Side-chain replacements in an antibody Fv against a DUF6471 protein

The target was a bacterial DUF6471 domain-containing protein.

Target sequence (residues cited without a prefix): MWRETVSRIIKSEMSARGVKYQDLSDRLKTLGIQQSADNLRNKINKGILGADLFVQILLCLESQALDMVRVKGITEDVKKNAPNK

Starting Fv (heavy chain H: and light chain L:, each numbered sequentially): VH: QVQLVQSGAEVKKPGSSVKVSCKASGYTSRFRIYSWVRQAPGQGLEYLGYILDYFDLTNYNEKFKGRVTITADKSTSTAYMELSSLRSEDTAVYYCARDSDRTSALGPMAVWGQGTMVTVSS VL: DVVMTQSPLSLPVTLGQPASISCRSSQSLEDEDGITYLNWFQQRPGQSPRRLIYKLSNRDSGVPDRFSGSGSGTDFTLKISRVEAEDVGVYYCMQYFQLIITFGQGTKLEIK

The predicted pose of the binder on its target:
């Protein structure tokens, strides 16, 4: 549940900005952070990444703040679509 | 489209400083990278460094460390390159360049300014 | 620093004939996904540089399809399938695999 929430937060920001994984990889590179596009895709899809990389990703996506009302909404949607109810 | 317009040519004495401006116009994202490159007469391209405007994060070529300062003014979409302790071998055309605003075609130096001739002579 | 070495440095070509420019890096420019951080630039006489190719083989918008980039690892090639008069200028390869960007020395393309 929480891993999927992390994944959805990042993917929704990527979609809103039209940023694909290679674009994100390129942006991280300008900050001195080496993360290949496939490595990012894997980590983001699994929702398994360190808090430092999470912050770095949100900064590269020009996120202003983490909106906790929106996060709660994503969490509720993740629960609603869980395969076992 | 992004355009980059640089300040005019300058003639400087050895030991002085020069500050070249680079104004971006057209649509720009907030993730903006201004790179600076120079070219001495009849020579190739030489990288000076860049600024990531939004974060005020700079990276400099070690060759110029201590002499080059790159800054930006986010409100005017203008980047600046200042080179101090000028020598005759610093005579060159100085270019600014930017990445593209398109997210799918990101990469450095997609758009170039017209260049600024800096002549250092006694 | 990554050293970029171009050859030839001077390339006289007959109009309508192909041209090939080589670029070699002192280390691989390829990440674990096979993405190569190499760009090619054209500088026509009296003009600013213009990016032609990004990430090895991708043409920028408005670049004619007679230009192509290829290579792998440390060896790269820019090809012009049919040289036109407007192609006269100096061509540079550039790496940005490392944060410190470096350019090749340039290849001056001239019409015979």
């Amino acid at each position: 549940m929480w891993r999927e929430t992390v994944s959805r937060i990042i993917k929704s920001e990527m979609s809103a900005r039209g940023v694909k994984y290679q674009d994100l990889s390129d942006r991280l590179k300008t900050l001195g952070i080496q993360q290949s596009a496939d490595n990012l895709r894997n980590k983001i899809n699994k929702g398994i990444l360190g808090a430092d990389l999470f912050v770095q990703i949100l900064l590269c996506l020009e996120s202003q703040a983490l909106d906790m009302v929106r996060v709660k909404g994503i969490t509720e949607d993740v629960k609603k679509n869980a395969p076992n109810k | 489209q992004v355009q980059l317009v640089q300040s005019g040519a300058e003639v400087k004495k050895p030991g002085s400083s020069v500050k070249v401006s680079c104004k971006a116009s057209g649509y720009t994202s907030r993730f903006r990278i201004y790179s600076w490159v120079r070219q001495a007469p009849g020579q190739g391209l030489e990288y000076l460094g860049y600024i990531l405007d939004y974060f005020d994060l700079t990276n400099y070529n070690e060759k110029f460390k201590g002499r080059v300062t790159i800054t930006a003014d986010k409100s005017t979409s203008t980047a600046y390159m200042e080179l101090s302790s000028l020598r005759s071998e610093d005579t060159a055309v100085y270019y600014c360049a930017r990445d593209s605003d398109r997210t799918s075609a990101l990469g450095p130096m997609a758009v170039w300014g017209q260049g600024t001739m800096v002549t250092v002579s006694s | 620093d990554v050293v970029m070495t171009q050859s030839p440095l001077s390339l006289p070509v007959t109009l309508g004939q192909p041209a090939s420019i080589s670029c070699r890096s002192s280390q691989s420019l390829e990440d674990e996904d096979g993405i190569t951080y190499l760009n090619w630039f054209q500088q026509r006489p009296g003009q600013s540089p213009r990016r032609l190719i990004y990430k090895l083989s991708n043409r920028d918008s408005g670049v004619p399809d007679r230009f192509s980039g290829s290579g792998s690892g440390t060896d790269f090639t820019l090809k012009i399938s049919r040289v036109e008069a407007e192609d006269v200028g100096v061509y540079y390869c550039m790496q940005y695999f490392q944060l410190i960007i470096t350019f090749g020395q340039g290849t001056k393309l001239e019409i015979k």

Every gain, loss and neutral result below, like every structure, was estimated by computation rather than measured.

1. Replacing L with H at position H:57 left the ranking about the same. Both side chains lay against target L31 from CDR-H2, suggesting that an imidazole ring could cover this nonpolar spot about as well as leucine. The starting design remained the parent sequence, the best so far and the basis for the next variant.

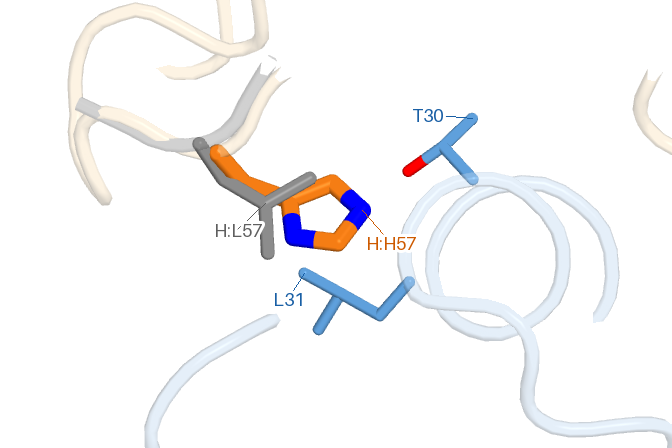
L to H at H:57 beside T30 and L31, with the old side chain gray, the new one orange and target residues blue. Throughout, dashed lines are the polar contacts of just the one model drawn; the description keeps to bonds found in a majority of the models.

2. The combination of R to K at H:30, F to K at H:55 and D to R at L:33 ranked worse. In the parent, H:R30 met E62, H:F55 rested on L59, and L:D33 hydrogen-bonded to S36 and the backbone of A37 and D38. Arginine cannot accept hydrogen bonds as aspartate does, and lysine is a poor partner for leucine, but the variant could not be placed reliably enough to check either explanation.

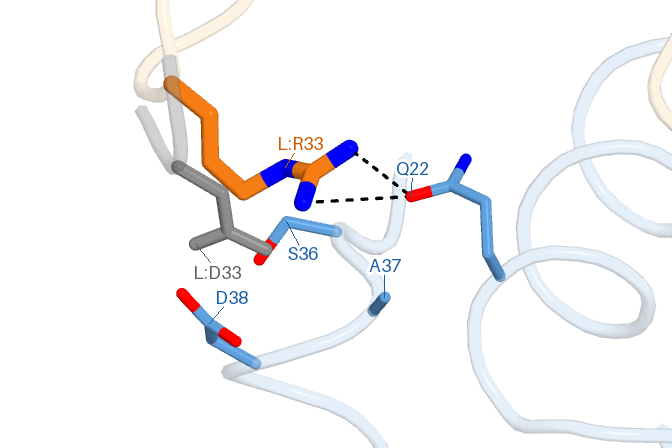
D to R at L:33, with target Q22, S36, A37 and D38.

3. With F to L at H:31, L to V at H:52 and S to D at H:104, computed binding went down. H:F31 had contacted R27, C60 and E62, H:L52 had touched L31, and the H:104 backbone had bonded to D23. The new binding position was uncertain, so the loss of an aromatic ring and repulsion from D23 were only possible causes.

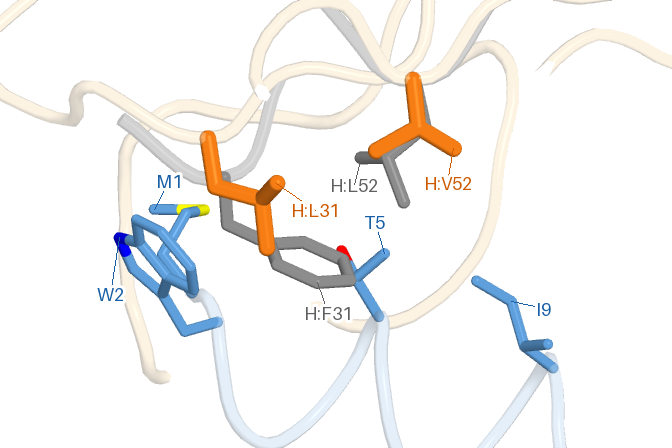
F to L at H:31 and L to V at H:52, with the old binder laid onto the new pose near target M1, W2, T5 and I9.

4. R to D at H:30 together with E to Y at L:32 gave a predicted loss. The original residues had contacted E62 and S36, respectively. Aspartate may have been repelled by E62, or tyrosine may have disrupted the hydrogen bond to S36, although no dependable structure emerged.

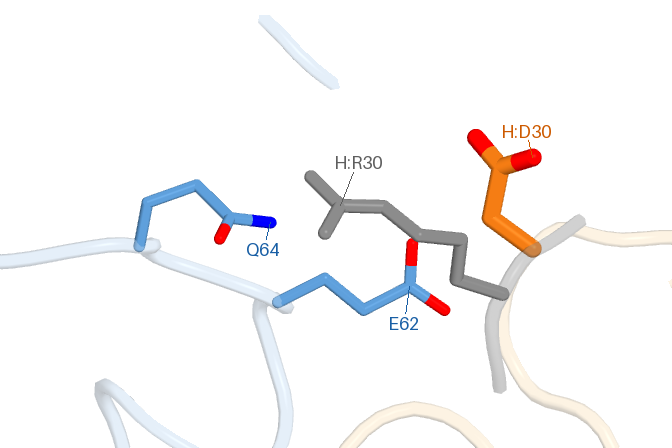
R to D at H:30, with target E62 and Q64.

5. T to V at position H:103 was neutral by the score. Threonine in CDR-H3 had sat against G18, whereas valine only grazed it and nearby residues, including D23 and R27. The two side chains are similar in shape, and the hydroxyl appeared dispensable.

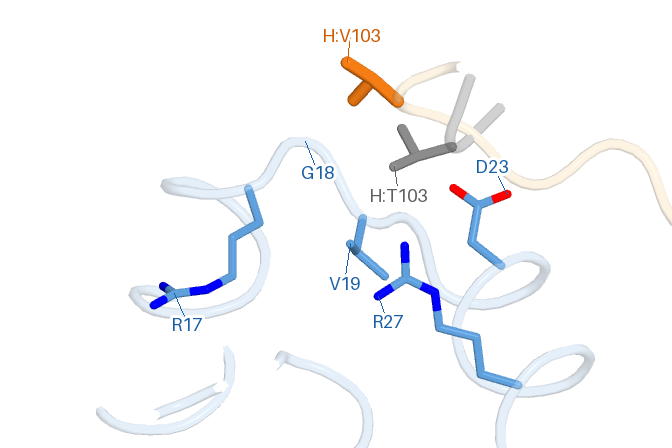
T to V at H:103 among target R17, G18, V19, D23 and R27.

6. A variant with R to N at H:32, L to V at H:52 and L to H at H:57 ranked better and became the parent sequence. Neither residue at H:32 held a steady target contact, the shorter H:V52 only skimmed T30 and L31, and H:H57 stayed against L31. Elsewhere, H:Y50 settled against T30, and H:R30 gained a salt bridge to E62 while approaching the like-charged R17. The benefit may therefore have been indirect. The H:57 replacement had been neutral alone, and no single change could be credited.

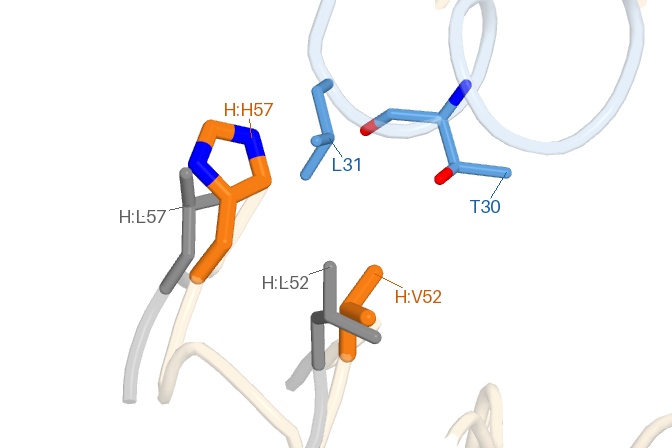
L to H at H:57 and L to V at H:52, beside target T30 and L31.

7. F to E at H:31, S to W at H:104 and Y to Q at L:96 produced a large predicted loss. H:F31 had lain against R27, C60 and E62, while H:S104 and L:Y96 made only glancing contacts. The complex could not be modelled with confidence. A carboxylate near E62 and a bulky indole near D23 were both plausible liabilities.

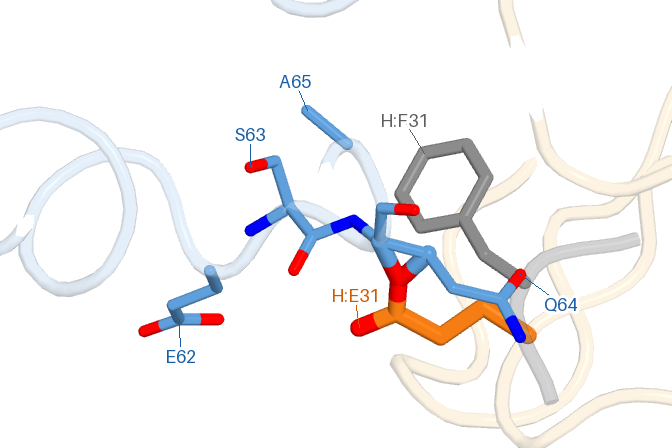
F to E at H:31, with the old binder laid onto the new pose near target E62, S63, Q64 and A65.

8. After L to G at position H:106, computed binding was essentially unchanged. Neither residue engaged the target steadily in this background, which probably explained why the side chain could be removed. The parent kept leucine.

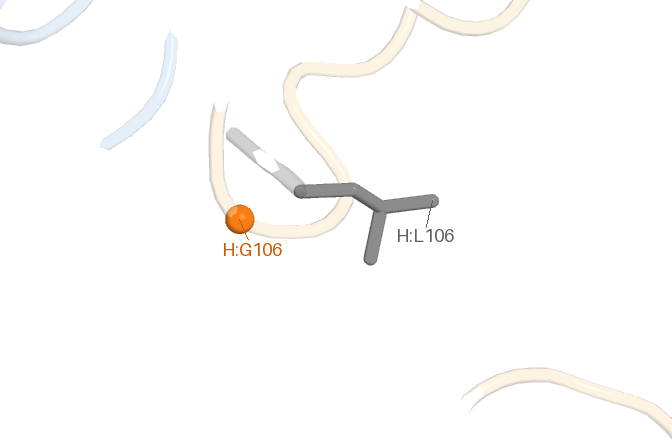
L to G at H:106, with no target residue close enough to be drawn.

9. F to W at position H:31 was superior by the score and was carried forward. Tryptophan kept phenylalanine's partners, R27, C60 and E62, and its larger ring presumably covered the cysteine and the aliphatic parts of the charged residues more fully. Backbone hydrogen bonds also appeared from H:S104 to D23 and from L:F97 to Q34, and L:L99 regained contact with T30.

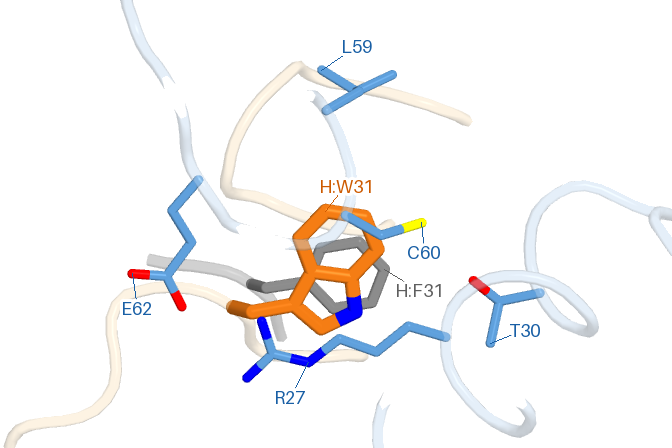
F to W at H:31, with target R27, T30, L59, C60 and E62.

10. L to G at position H:106, now in the tryptophan-containing parent, ranked about the same and was not retained. Leucine had no lasting contact, and glycine merely brushed D26. The neighboring H:S104 lost a hydrogen bond to R27, and H:A105 lost its contacts with Q22 and D23, suggesting that this stretch of CDR-H3 could loosen at little cost.

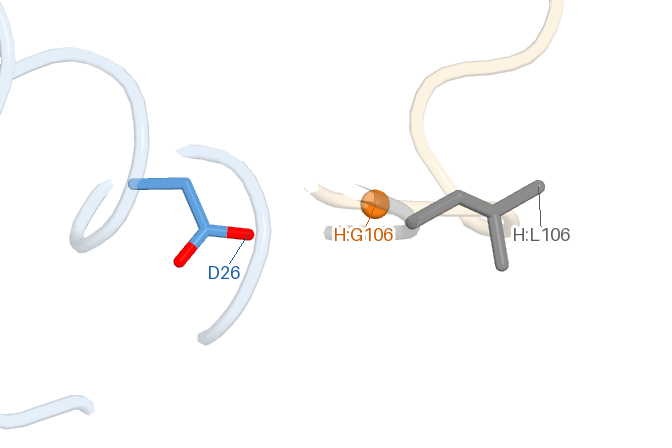
L to G at H:106 near target D26.

11. Computed binding fell sharply with Y to R at H:54, A to P at H:105 and L to T at L:99. H:Y54 had contacted L59 and bonded to the E62 backbone, the H:A105 backbone had bonded to D23, and L:L99 had covered T30 and G32. Proline lacks an amide hydrogen, and the other replacements made nonpolar contacts more polar. Without a trustworthy structure, any of these could have been responsible.

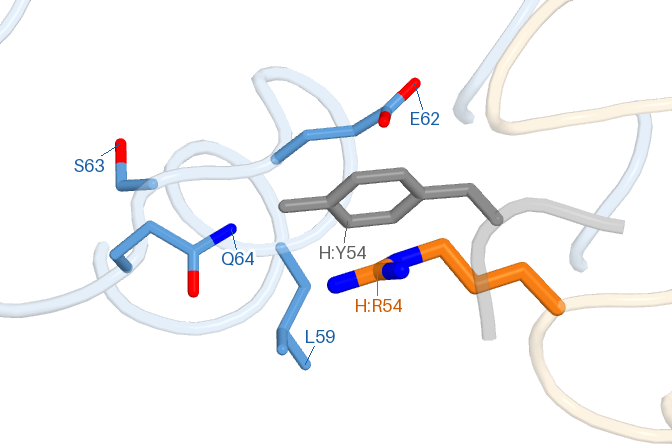
Y to R at H:54, with target L59, E62, S63 and Q64.

12. W to M at position H:31 was inferior by the score. Methionine still reached R27, C60 and E62, and new hydrogen bonds formed between CDR-H1 and E62. However, the H:R30 salt bridge and the H:Y54 bond to the E62 backbone disappeared. A broad, rigid ring seemed to support this region better than a flexible thioether.

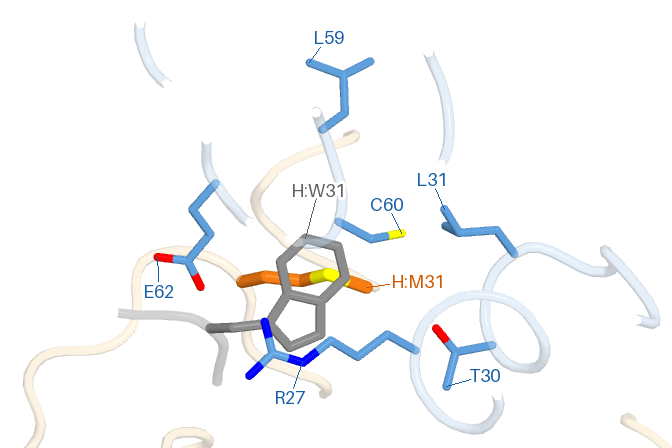
W to M at H:31, with target R27, T30, L31, L59, C60 and E62.

13. The replacements D to G at L:31, Y to F at L:37 and F to P at L:97 together ranked far worse. L:D31 had been marginally in contact with S36, L:Y37 had leaned on K29, and the L:97 backbone had bonded to K29 and Q34. Proline may have distorted that backbone, or glycine may have loosened CDR-L1, but the variant's placement was too uncertain to tell.

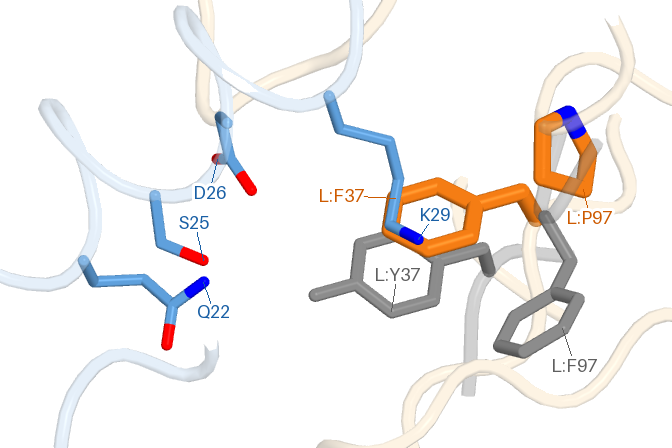
Y to F at L:37 and F to P at L:97, with target Q22, S25, D26 and K29.

14. Pairing F to L at H:55 with F to Q at L:97 gave a large predicted gain, and this variant became the parent sequence. H:L55 kept the contact with L31 but gave up L59. L:Q97 preserved the backbone bonds to K29 and Q34 and added a side-chain hydrogen bond to K29. An amide oxygen suits a lysine ammonium group, making this an attractive explanation, although neither replacement was tested alone.

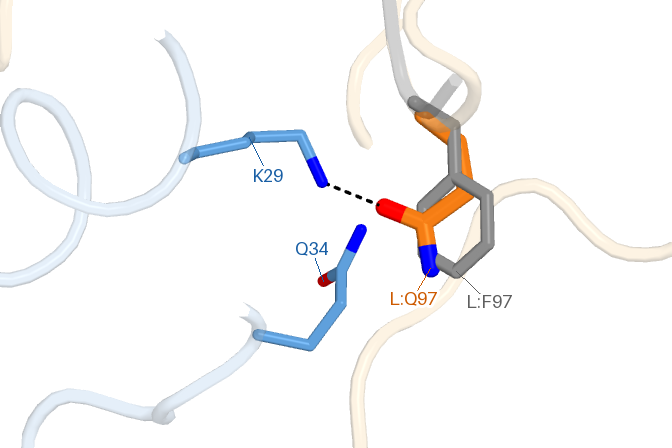
F to Q at L:97 beside target K29 and Q34.

15. R to N at H:30, Y to T at H:54 and T to V at H:103 lowered computed binding. Asparagine lost the salt bridge to E62, threonine made no steady contact where tyrosine had reached E62, and valine lost the hydrogen bond that H:T103 now made to D23. Because valine had been tolerated earlier, the shorter side chains around E62 were the likelier cause.

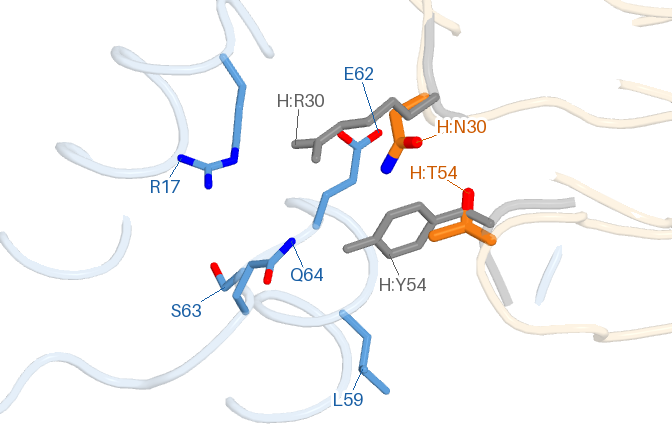
Y to T at H:54 and R to N at H:30, with target R17, L59, E62, S63 and Q64.

16. T to V at H:103 with I to V at L:35 made no appreciable difference to the ranking, and the parent stood. The hydrogen bond from H:103 to D23 was again lost, which suggested that it contributed little. At L:35, either side chain only grazed Q22.

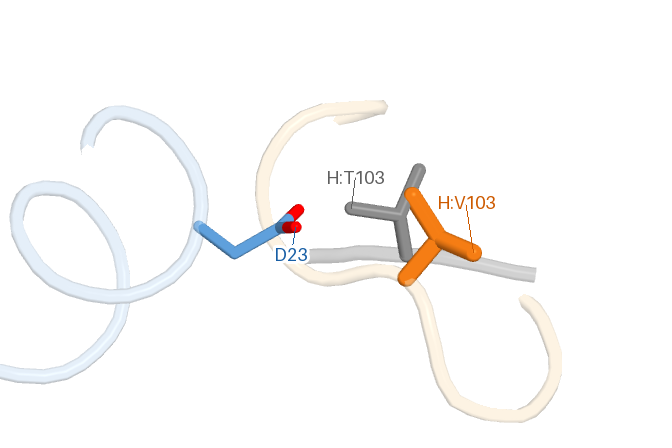
T to V at H:103 beside target D23.

17. The variant with L to V at H:55, E to P at L:32 and Y to L at L:37 was markedly inferior by the score. H:V55 contacted L59 instead of L31, position L:32 remained peripheral, and L:L37 scarcely reached K29. L:D33 also lost its hydrogen bond to S36 and its packing against D38. Poorer cover of K29 and a proline-shifted CDR-L1 were reasonable explanations, but could not be separated from the heavy-chain change.

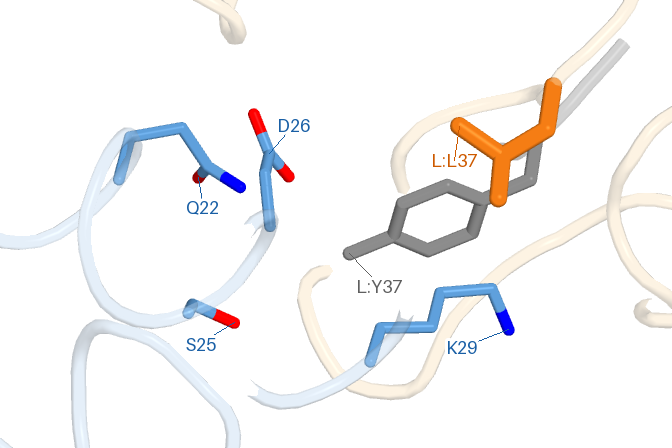
Y to L at L:37, with target Q22, S25, D26 and K29.

Variant 14 was the best overall, carrying H:W31, H:N32, H:V52, H:L55, H:H57 and L:Q97. It ranked far better than the starting design, and its interface was predicted with moderate confidence.

Final sequence: VH: QVQLVQSGAEVKKPGSSVKVSCKASGYTSRWNIYSWVRQAPGQGLEYLGYIVDYLDHTNYNEKFKGRVTITADKSTSTAYMELSSLRSEDTAVYYCARDSDRTSALGPMAVWGQGTMVTVSS VL: DVVMTQSPLSLPVTLGQPASISCRSSQSLEDEDGITYLNWFQQRPGQSPRRLIYKLSNRDSGVPDRFSGSGSGTDFTLKISRVEAEDVGVYYCMQYQQLIITFGQGTKLEIK

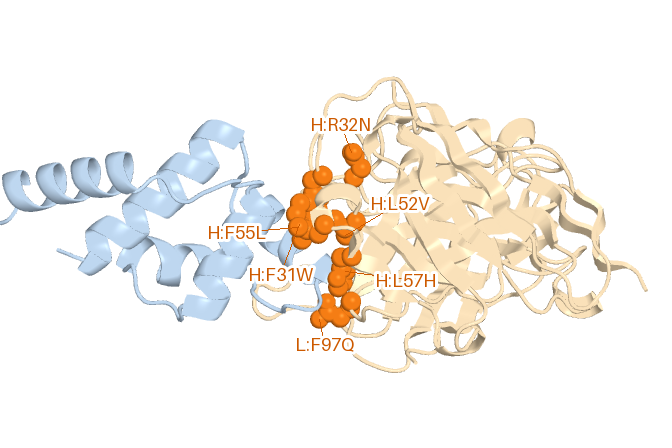
The final complex, with the target pale blue, the binder pale orange and side chains that differ from the start as orange spheres.

In the heavy chain, the predictions favored a large aromatic residue at H:31 against R27 and C60. This was the clearest preference, since tryptophan outranked both phenylalanine and methionine in single replacements. Combined replacements gave weaker support for arginine at H:30 and tyrosine at H:54 around E62. The best design also covered T30 and L31 with H:I33, H:Y50, H:L55 and H:H57.

In the light chain, the favored arrangement gave K29 a hydrogen-bond acceptor at L:97 and an aromatic neighbor at L:37. It retained aspartate at L:33 for S36 and the adjoining backbone, and the untested L:K55 salt bridge to D26. Positions H:103, H:106 and L:35 tolerated the replacements tried. The predictions disfavored variants with acidic residues at H:30 or H:31, basic residues at H:54, H:55 or L:33, or new prolines in the contacting loops, although each of these was seen only alongside other changes.